# Designing a minibinder against a Uma2 family endonuclease

A phenylalanine on a target loop, surrounded by hydrophobic side chains from two binder helices, is the landmark of this site. The target is a Uma2 family endonuclease from unclassified Sorangiineae, and its partner is a 69-residue minibinder. All the complexes are models, and every outcome is a prediction drawn from them rather than a measurement.

Target sequence: MARAPVLHDAVRRIRRVEYELLVEAGFFSHERVELLYGTIVCMSPKGPAHETAIAILTERLILRIRHEASVRVQSGFAASDGSEPEPDIAVVPRNDHRTAHPDKAFFLIEVADSSLLTDRTTKAQLYAECGVPEYWVVNVRDGIVEVHTEIVAGAYTRVQPYRPGSIVRPAAFPDVEIAVSDIL

Starting binder: MRRTLQERLRELIRVVEEALRSGDGSPRAARRAFQDFLRFMANSRRRPIHDPEFQDDLARLARLMMRLR

Modelled complex:
């Protein structure tokens, strides 16, 4: 098989540890960024609907989950060697994360406005590949909570919509009830 | 008119590479070049973070910085 010359410098993807070094060094002090599949991606500015949904969800989850897990907000998630997204909310096992971001979660939430396509495609693929068993896309534009579950071959195979008037429950914390009308 | 942010990044990379090669008297020059770059970047209106070549250069710099540790 004839091959093109092996690309050594031009094919390199950014590794998570390299990305973290750049972040700590101050290279992104004026942008919100995340690392997705070896590429640094700038995050769009957020609007009041987006921020309000995060605030309400954060309050409800903390008050109901209490000490059973940690609720992290807009914080790094060590998804793989090539990815460190910043999910809007991550519910993770309790641990000391002062020196390293969590790499496991009970479930993750992205609140989507302008980022809906990415949240349904790239982020869903990423989170399924790293084994996060439950992923919510909170679509503030259309007023729907989309719950992705059942990972098969690195992909979520079930997507269940929840609309105002219904209650969504994270599978890992079934006593936690979130009324969709409270967040949308 | 002035050098682009990417041209300055490449200059910083060259300074760091020289510091690694020489192994003796360049750590201050590399640190100063690094600080100057960060100040310039903070004041720049154009930050080509989405540009693949800029990201390649950032990755190259990060790998060099890991070797300086």
């Amino acid at each position: 098989m004839a091959r093109a010359p092996v690309l050594h410098d031009a094919v390199r993807r950014i590794r998570r540890v390299e990305y973290e070094l750049l972040v700590e060094a101050g290279f992104f002090s004026h942008e919100r960024v995340e690392l997705l599949y070896g590429t640094i991606v700038c995050m769009s500015p957020k609007g009041p609907a987006h921020e309000t949904a995060i605030a309400i969800l954060t309050e409800r989850l903390i008050l109901r989950i209490r000490h059973e897990a940690s609720v992290r907000v807009q914080s790094g998630f060590a998804a793989s060697d090539g990815s460190e997204p910043e999910p809007d909310i991550a519910v993770v096992p309790r641990n000391d994360h002062r020196t390293a971001h969590p790499d496991k979660a009970f479930f993750l939430i992205e609140v989507a406005d302008s980022s809906l396509l990415t949240d349904r495609t790239t982020k869903a693929q990423l989170y399924a590949e790293c084994g996060v068993p439950e992923y919510w896309v909170v679509n503030v534009r259309d007023g729907i909570v989309e719950v992705h579950t059942e990972i098969v071959a690195g992909a979520y195979t079930r997507v269940q919509p929840y609309r105002p008037g219904s209650i969504v429950r994270p599978a890992a914390f079934p006593d936690v009830e979130i009324a969709v009308s409270d967040i949308l | 008119m002035r050098r682009t942010l990417q041209e300055r990044l490449r200059e910083l990379i060259r300074v760091v590479e020289e510091a690694l090669r020489s192994g003796d008297g360049s750590p201050r020059a590399a640190r100063r070049a690094f600080q100057d770059f960060l100040r310039f970047m903070a004041n720049s209106r154009r930050r080509p973070i989405h540009d693949p070549e800029f990201q390649d250069d950032l990755a190259r710099l990060a790998r060099l910085m890991m070797r300086l540790r």

Each round makes swaps in the incumbent, the best binder so far.

1. What follows from Asp56→Tyr, Arg60→Tyr and Met65→Val, all in helix 3? Predicted affinity decreases. Tyr56 rests against target Arg12, Tyr60 removes a positive charge near that arginine but finds no lasting partner, and Val65 still meets target Leu21. Binder Ile49 also loses target Glu31. Any relief of charge repulsion appears insufficient to carry the combination.

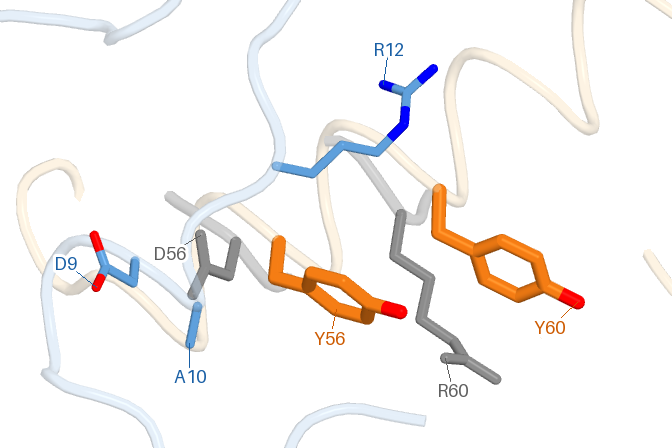
Asp56→Tyr and Arg60→Tyr near target Asp9, Ala10 and Arg12, with old side chains in gray, new ones in orange and target residues in blue. Dashes in these pictures mark polar contacts in a single prediction; some don't hold up in repeat predictions, and the text doesn't count them.

2. How do Phe37→Leu and Leu38→Phe in helix 2 fare with Leu58→Lys in helix 3? Predicted binding is greatly reduced, and no reliable complex emerges. All three original residues touch the landmark, target Phe27, and Leu58 also reaches target Phe28. Burying lysine's charge among these rings is a plausible cost, though its effect is not isolated.

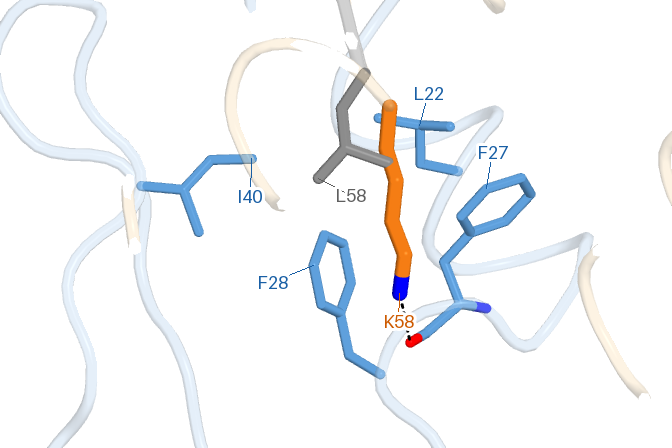
Leu58→Lys with target Leu22, Phe27, Phe28 and Ile40.

3. What about Phe37→Trp with Gln55→Asn? The pair scores far below the incumbent and cannot be placed with confidence. Gln55, in helix 3, originally hydrogen-bonds to the backbone of target Ile40. Asparagine may be too short for that bond, and tryptophan too bulky beside target Phe27.

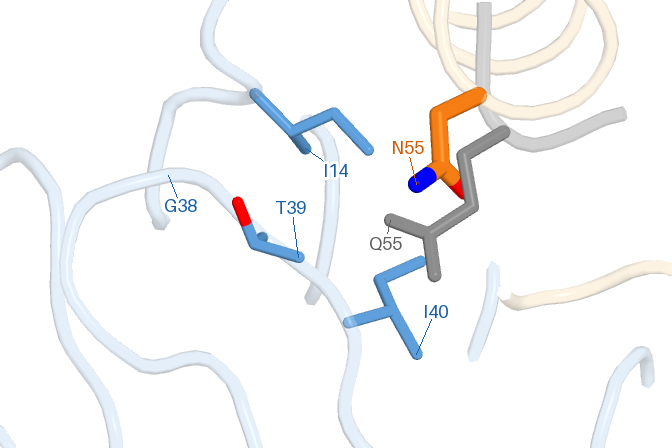
Gln55→Asn with target Ile14, Thr39 and Ile40.

4. What does Met65→Val do alone? It is expected to hurt. Both side chains contact target Leu21, and binder Met66 even gains target Glu18, so the contacts leave the decline unexplained. Valine's shorter reach or its poorer fit in helices could be responsible.

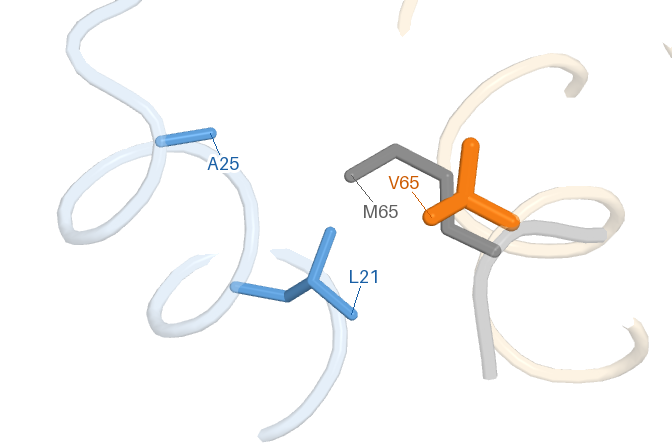
Met65→Val beside target Leu21 and Ala25.

5. How does helix 3 take Arg63→Tyr and Met66→Lys? They are predicted to be strongly deleterious, leaving the binder's position uncertain. Tyrosine cannot reproduce Arg63's salt bridge to target Glu18, and lysine brings a charge where methionine lies against target Leu21. Either change could matter.

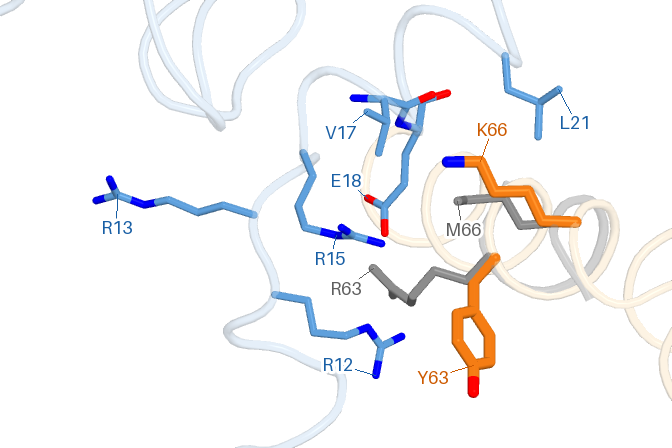
Arg63→Tyr and Met66→Lys, overlaid on the earlier design's pose, near target Arg12, Glu18 and Leu21.

6. Where do Phe37→Ile and Ala59→Tyr leave the design? It scores below the incumbent. Ala59, in helix 3, only grazes the target, whereas tyrosine spreads over target Arg12, Arg13 and Ile14. Ile37 retains target Phe27, but binder Leu58 loses that ring and binder Ile49 loses target Glu31. The added contacts may not repay the disturbed packing.

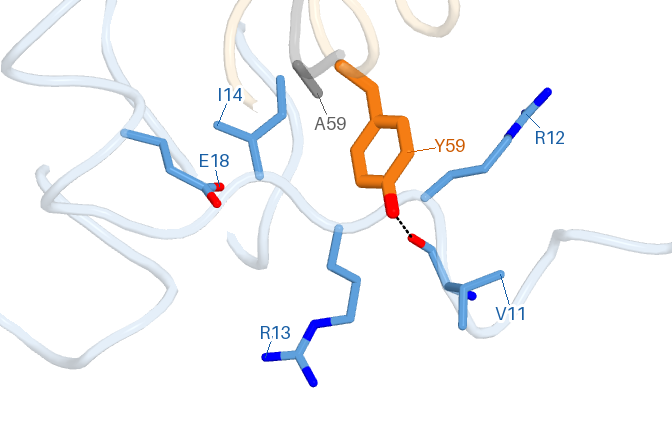
Ala59→Tyr with target Arg12, Arg13 and Ile14.

7. Does Met41→Phe in helix 2 help or hurt? Predicted affinity decreases. Old and new side chains both touch only target Phe27, so the contacts offer no clear cause. In these surroundings, flexible methionine may fit more easily than a rigid ring.

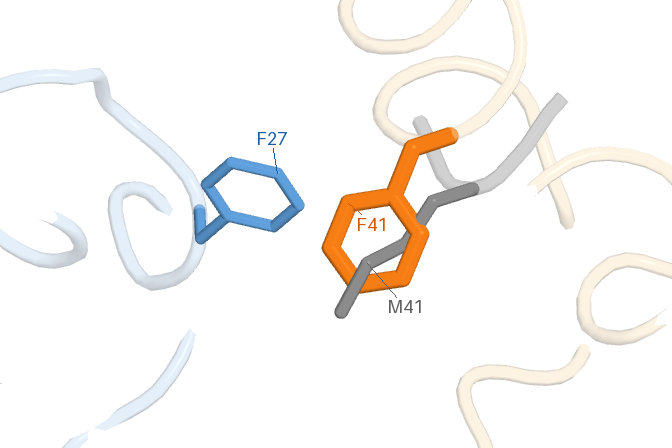
Met41→Phe beside target Phe27.

8. What happens when Ile49→Val, in the loop between helices 2 and 3, accompanies Met65→Val? Predicted binding is sharply reduced. Val49 keeps target Phe28, Ile40 and Cys42 but no longer reaches Glu31, while Val65 stays on target Leu21. Met65→Val alone costs less in round 4, which suggests that shrinking position 49 adds to the penalty.

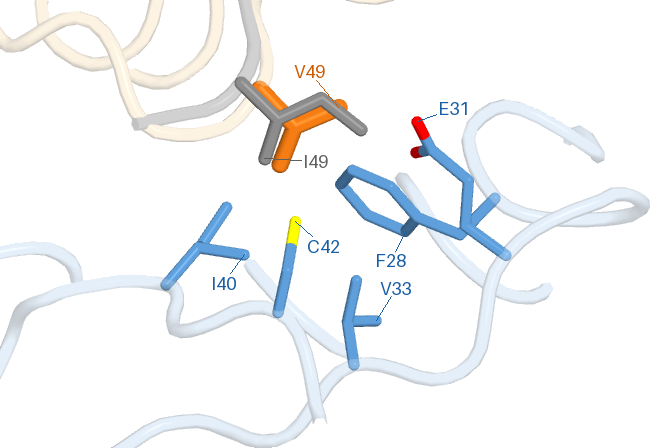
Ile49→Val among target Phe28, Glu31, Ile40 and Cys42.

9. What comes of His50→Gly in the same loop and Ala59→Gly? Predicted binding is improved, and both swaps enter the new incumbent. Position 50 has no persistent target contact either way, Gly59 merely brushes target Ile14, and binder Arg63 loses its salt bridge to target Glu18. None of this explains the gain, although glycine might let the backbone settle more comfortably.

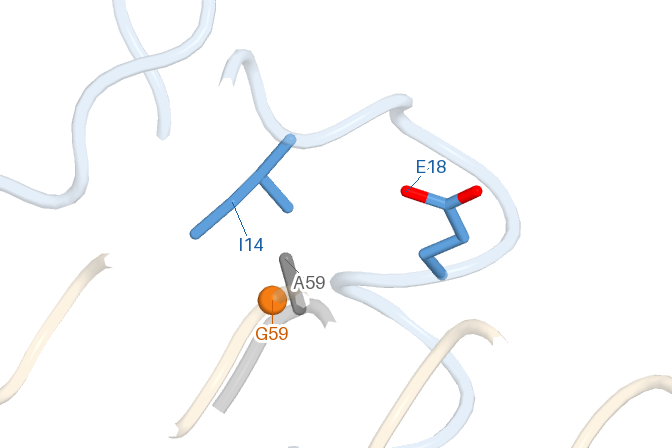
Ala59→Gly near target Ile14 and Glu18.

10. How does this incumbent respond to Ile49→Glu and Arg63→Lys? Predicted affinity decreases steeply, with no dependable binding arrangement. Lysine preserves the charge beside target Glu18. Glutamate, however, would face hydrophobic target Phe28, Ile40 and Cys42 and the like-charged Glu31, making it the likelier, though unproven, cause.

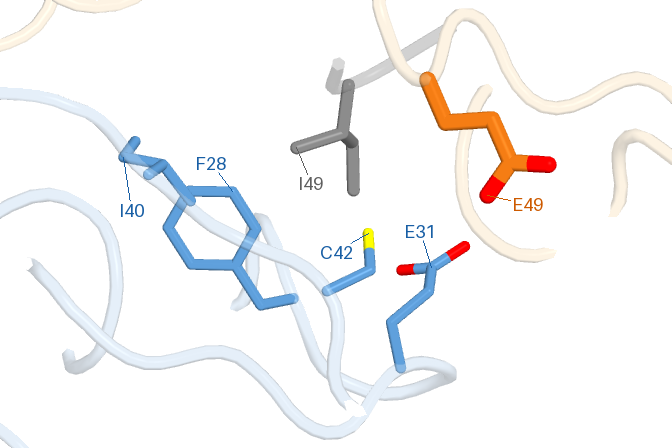
Ile49→Glu, superimposed on the earlier design's pose, with target Phe28, Glu31, Ile40 and Cys42.

11. What is the effect of Leu38→Ala, Ile49→Tyr and Pro52→Arg? The trio is predicted to be beneficial and is carried forward. Tyr49 keeps isoleucine's partners, adds target Val33 and hydrogen-bonds to target Glu31, chemistry suited to an oily patch with a polar rim. Ala38 touches target Ala25 as well as Phe27, and binder Phe34 gains target Leu21, Leu22 and Ala25, perhaps because helix 2 can approach more closely. Some contacts elsewhere disappear, and Arg52 in helix 3 brings a like charge near target Arg13. No single swap can claim the gain.

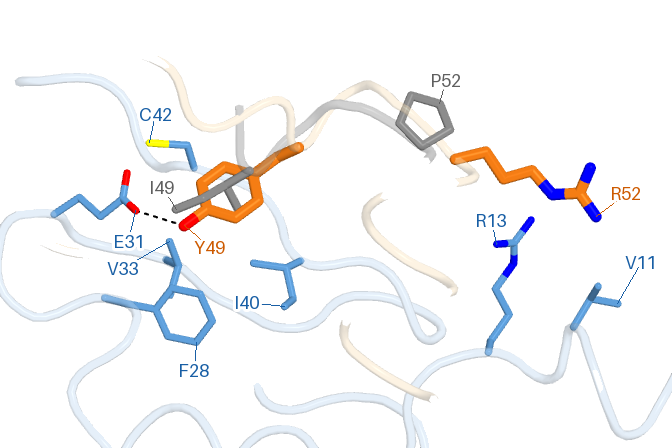
Ile49→Tyr and Pro52→Arg with target Arg13, Phe28, Glu31, Val33 and Ile40.

12. How does Gln55→Trp compare? It scores far below the incumbent. Tryptophan lies against target Phe28 and Ile40 but gives up target Thr39 and the hydrogen bond to Ile40's backbone. Binder Tyr49 loses target Ile40, and binder Arg63's salt bridge to target Glu18, present again in the incumbent, breaks. Bulk seems a poor substitute for a well-placed amide.

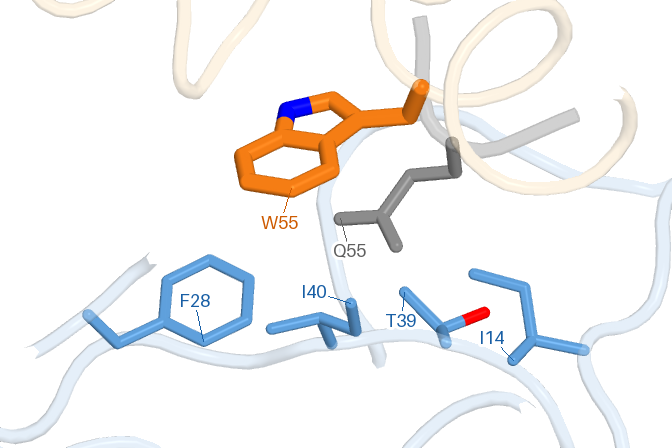
Gln55→Trp with target Phe28, Thr39 and Ile40.

13. What if Phe37→Met and Ala42→Ile in helix 2 join Arg63→Lys? Together they are expected to hurt badly. Met37 keeps target Phe27, Ile42 presses on target Ser29 and His30, which alanine only skims, and Lys63 retains the salt bridge to target Glu18. However, binder Asn43 loses its hydrogen bond to target His30, and binder Met41 loses target Phe28. Crowding at position 42 or the missing ring at 37 may contribute.

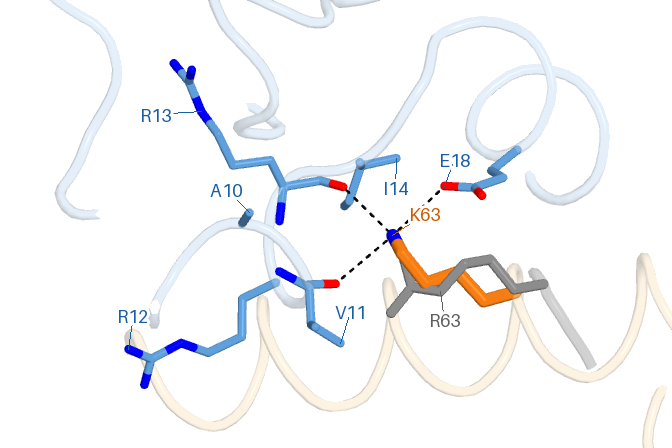
Arg63→Lys near target Arg12, Arg13 and Glu18.

14. What does Met41→Phe do in the present incumbent? Predicted affinity increases, and the swap is kept. Both side chains here touch target Phe27 and Phe28, whereas in round 7 they reach only Phe27. The intervening swaps, possibly the smaller Ala38 one helical turn away, may give the ring room to nestle against both target aromatics.

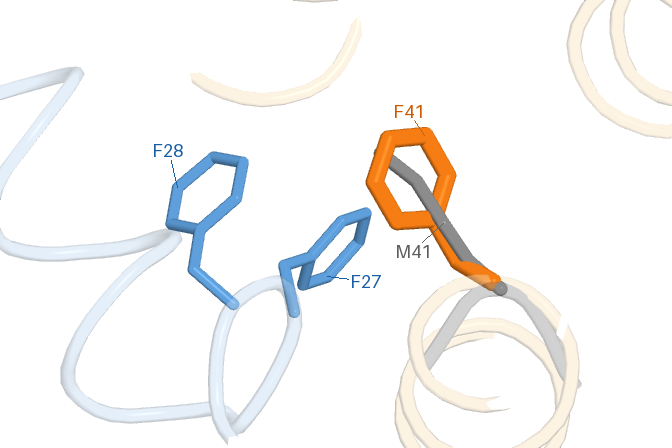
Met41→Phe beside target Phe27 and Phe28.

15. How does Phe37→Trp fare by itself? Predicted binding is greatly reduced. Tryptophan still meets target Phe27, but the binder shifts: its Phe34 leaves target Leu21, and its Ala38 leaves target Ala25 and Phe27. The larger ring probably levers helix 2 out of place.

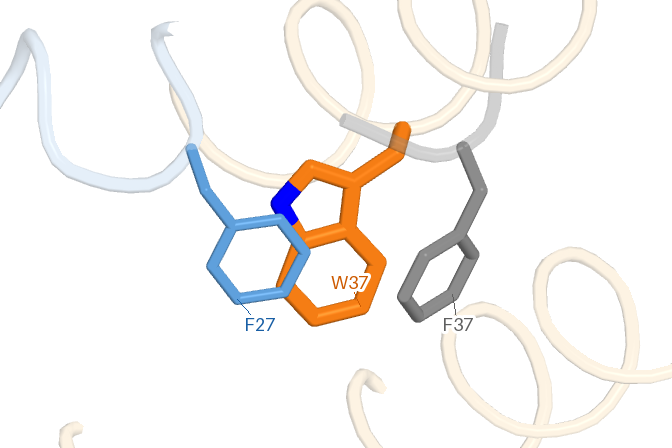
Phe37→Trp beside target Phe27.

The best design is the incumbent from round 14, whose predicted binding is far better than the starting binder's and whose interface is modelled with confidence. It carries Leu38→Ala, Met41→Phe, Ile49→Tyr, His50→Gly, Pro52→Arg and Ala59→Gly.

Final binder: MRRTLQERLRELIRVVEEALRSGDGSPRAARRAFQDFARFFANSRRRPYGDREFQDDLGRLARLMMRLR

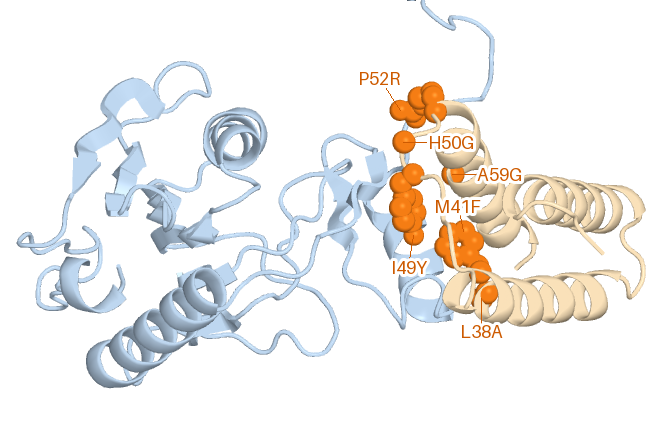
The final complex, with the target in pale blue, the binder in pale orange and side chains that differ from the start as orange spheres.

The predictions favor a snug hydrophobic cradle for target Phe27, built from binder Phe34, Phe37, Ala38, Phe41, Leu58 and Leu61, with Phe41 favored only in the setting where it also reaches target Phe28. The preferred design pairs Tyr49's ring and hydroxyl with target Phe28 and Glu31, and Gln55's amide with the backbone of target Ile40. It also keeps long, nonpolar Met65 and Met66 on target Leu21, and positive Arg47 and Arg63 opposite target Glu31 and Glu18.

They disfavor tryptophan at binder positions 37 and 55 and valine at 65. Combined swaps suggest, less firmly, avoiding loss of the ring at 37, a smaller residue at 49, and charges at 49, 58 or 66. Added contacts alone do not ensure better predicted binding, so each swap is best judged with its neighbors.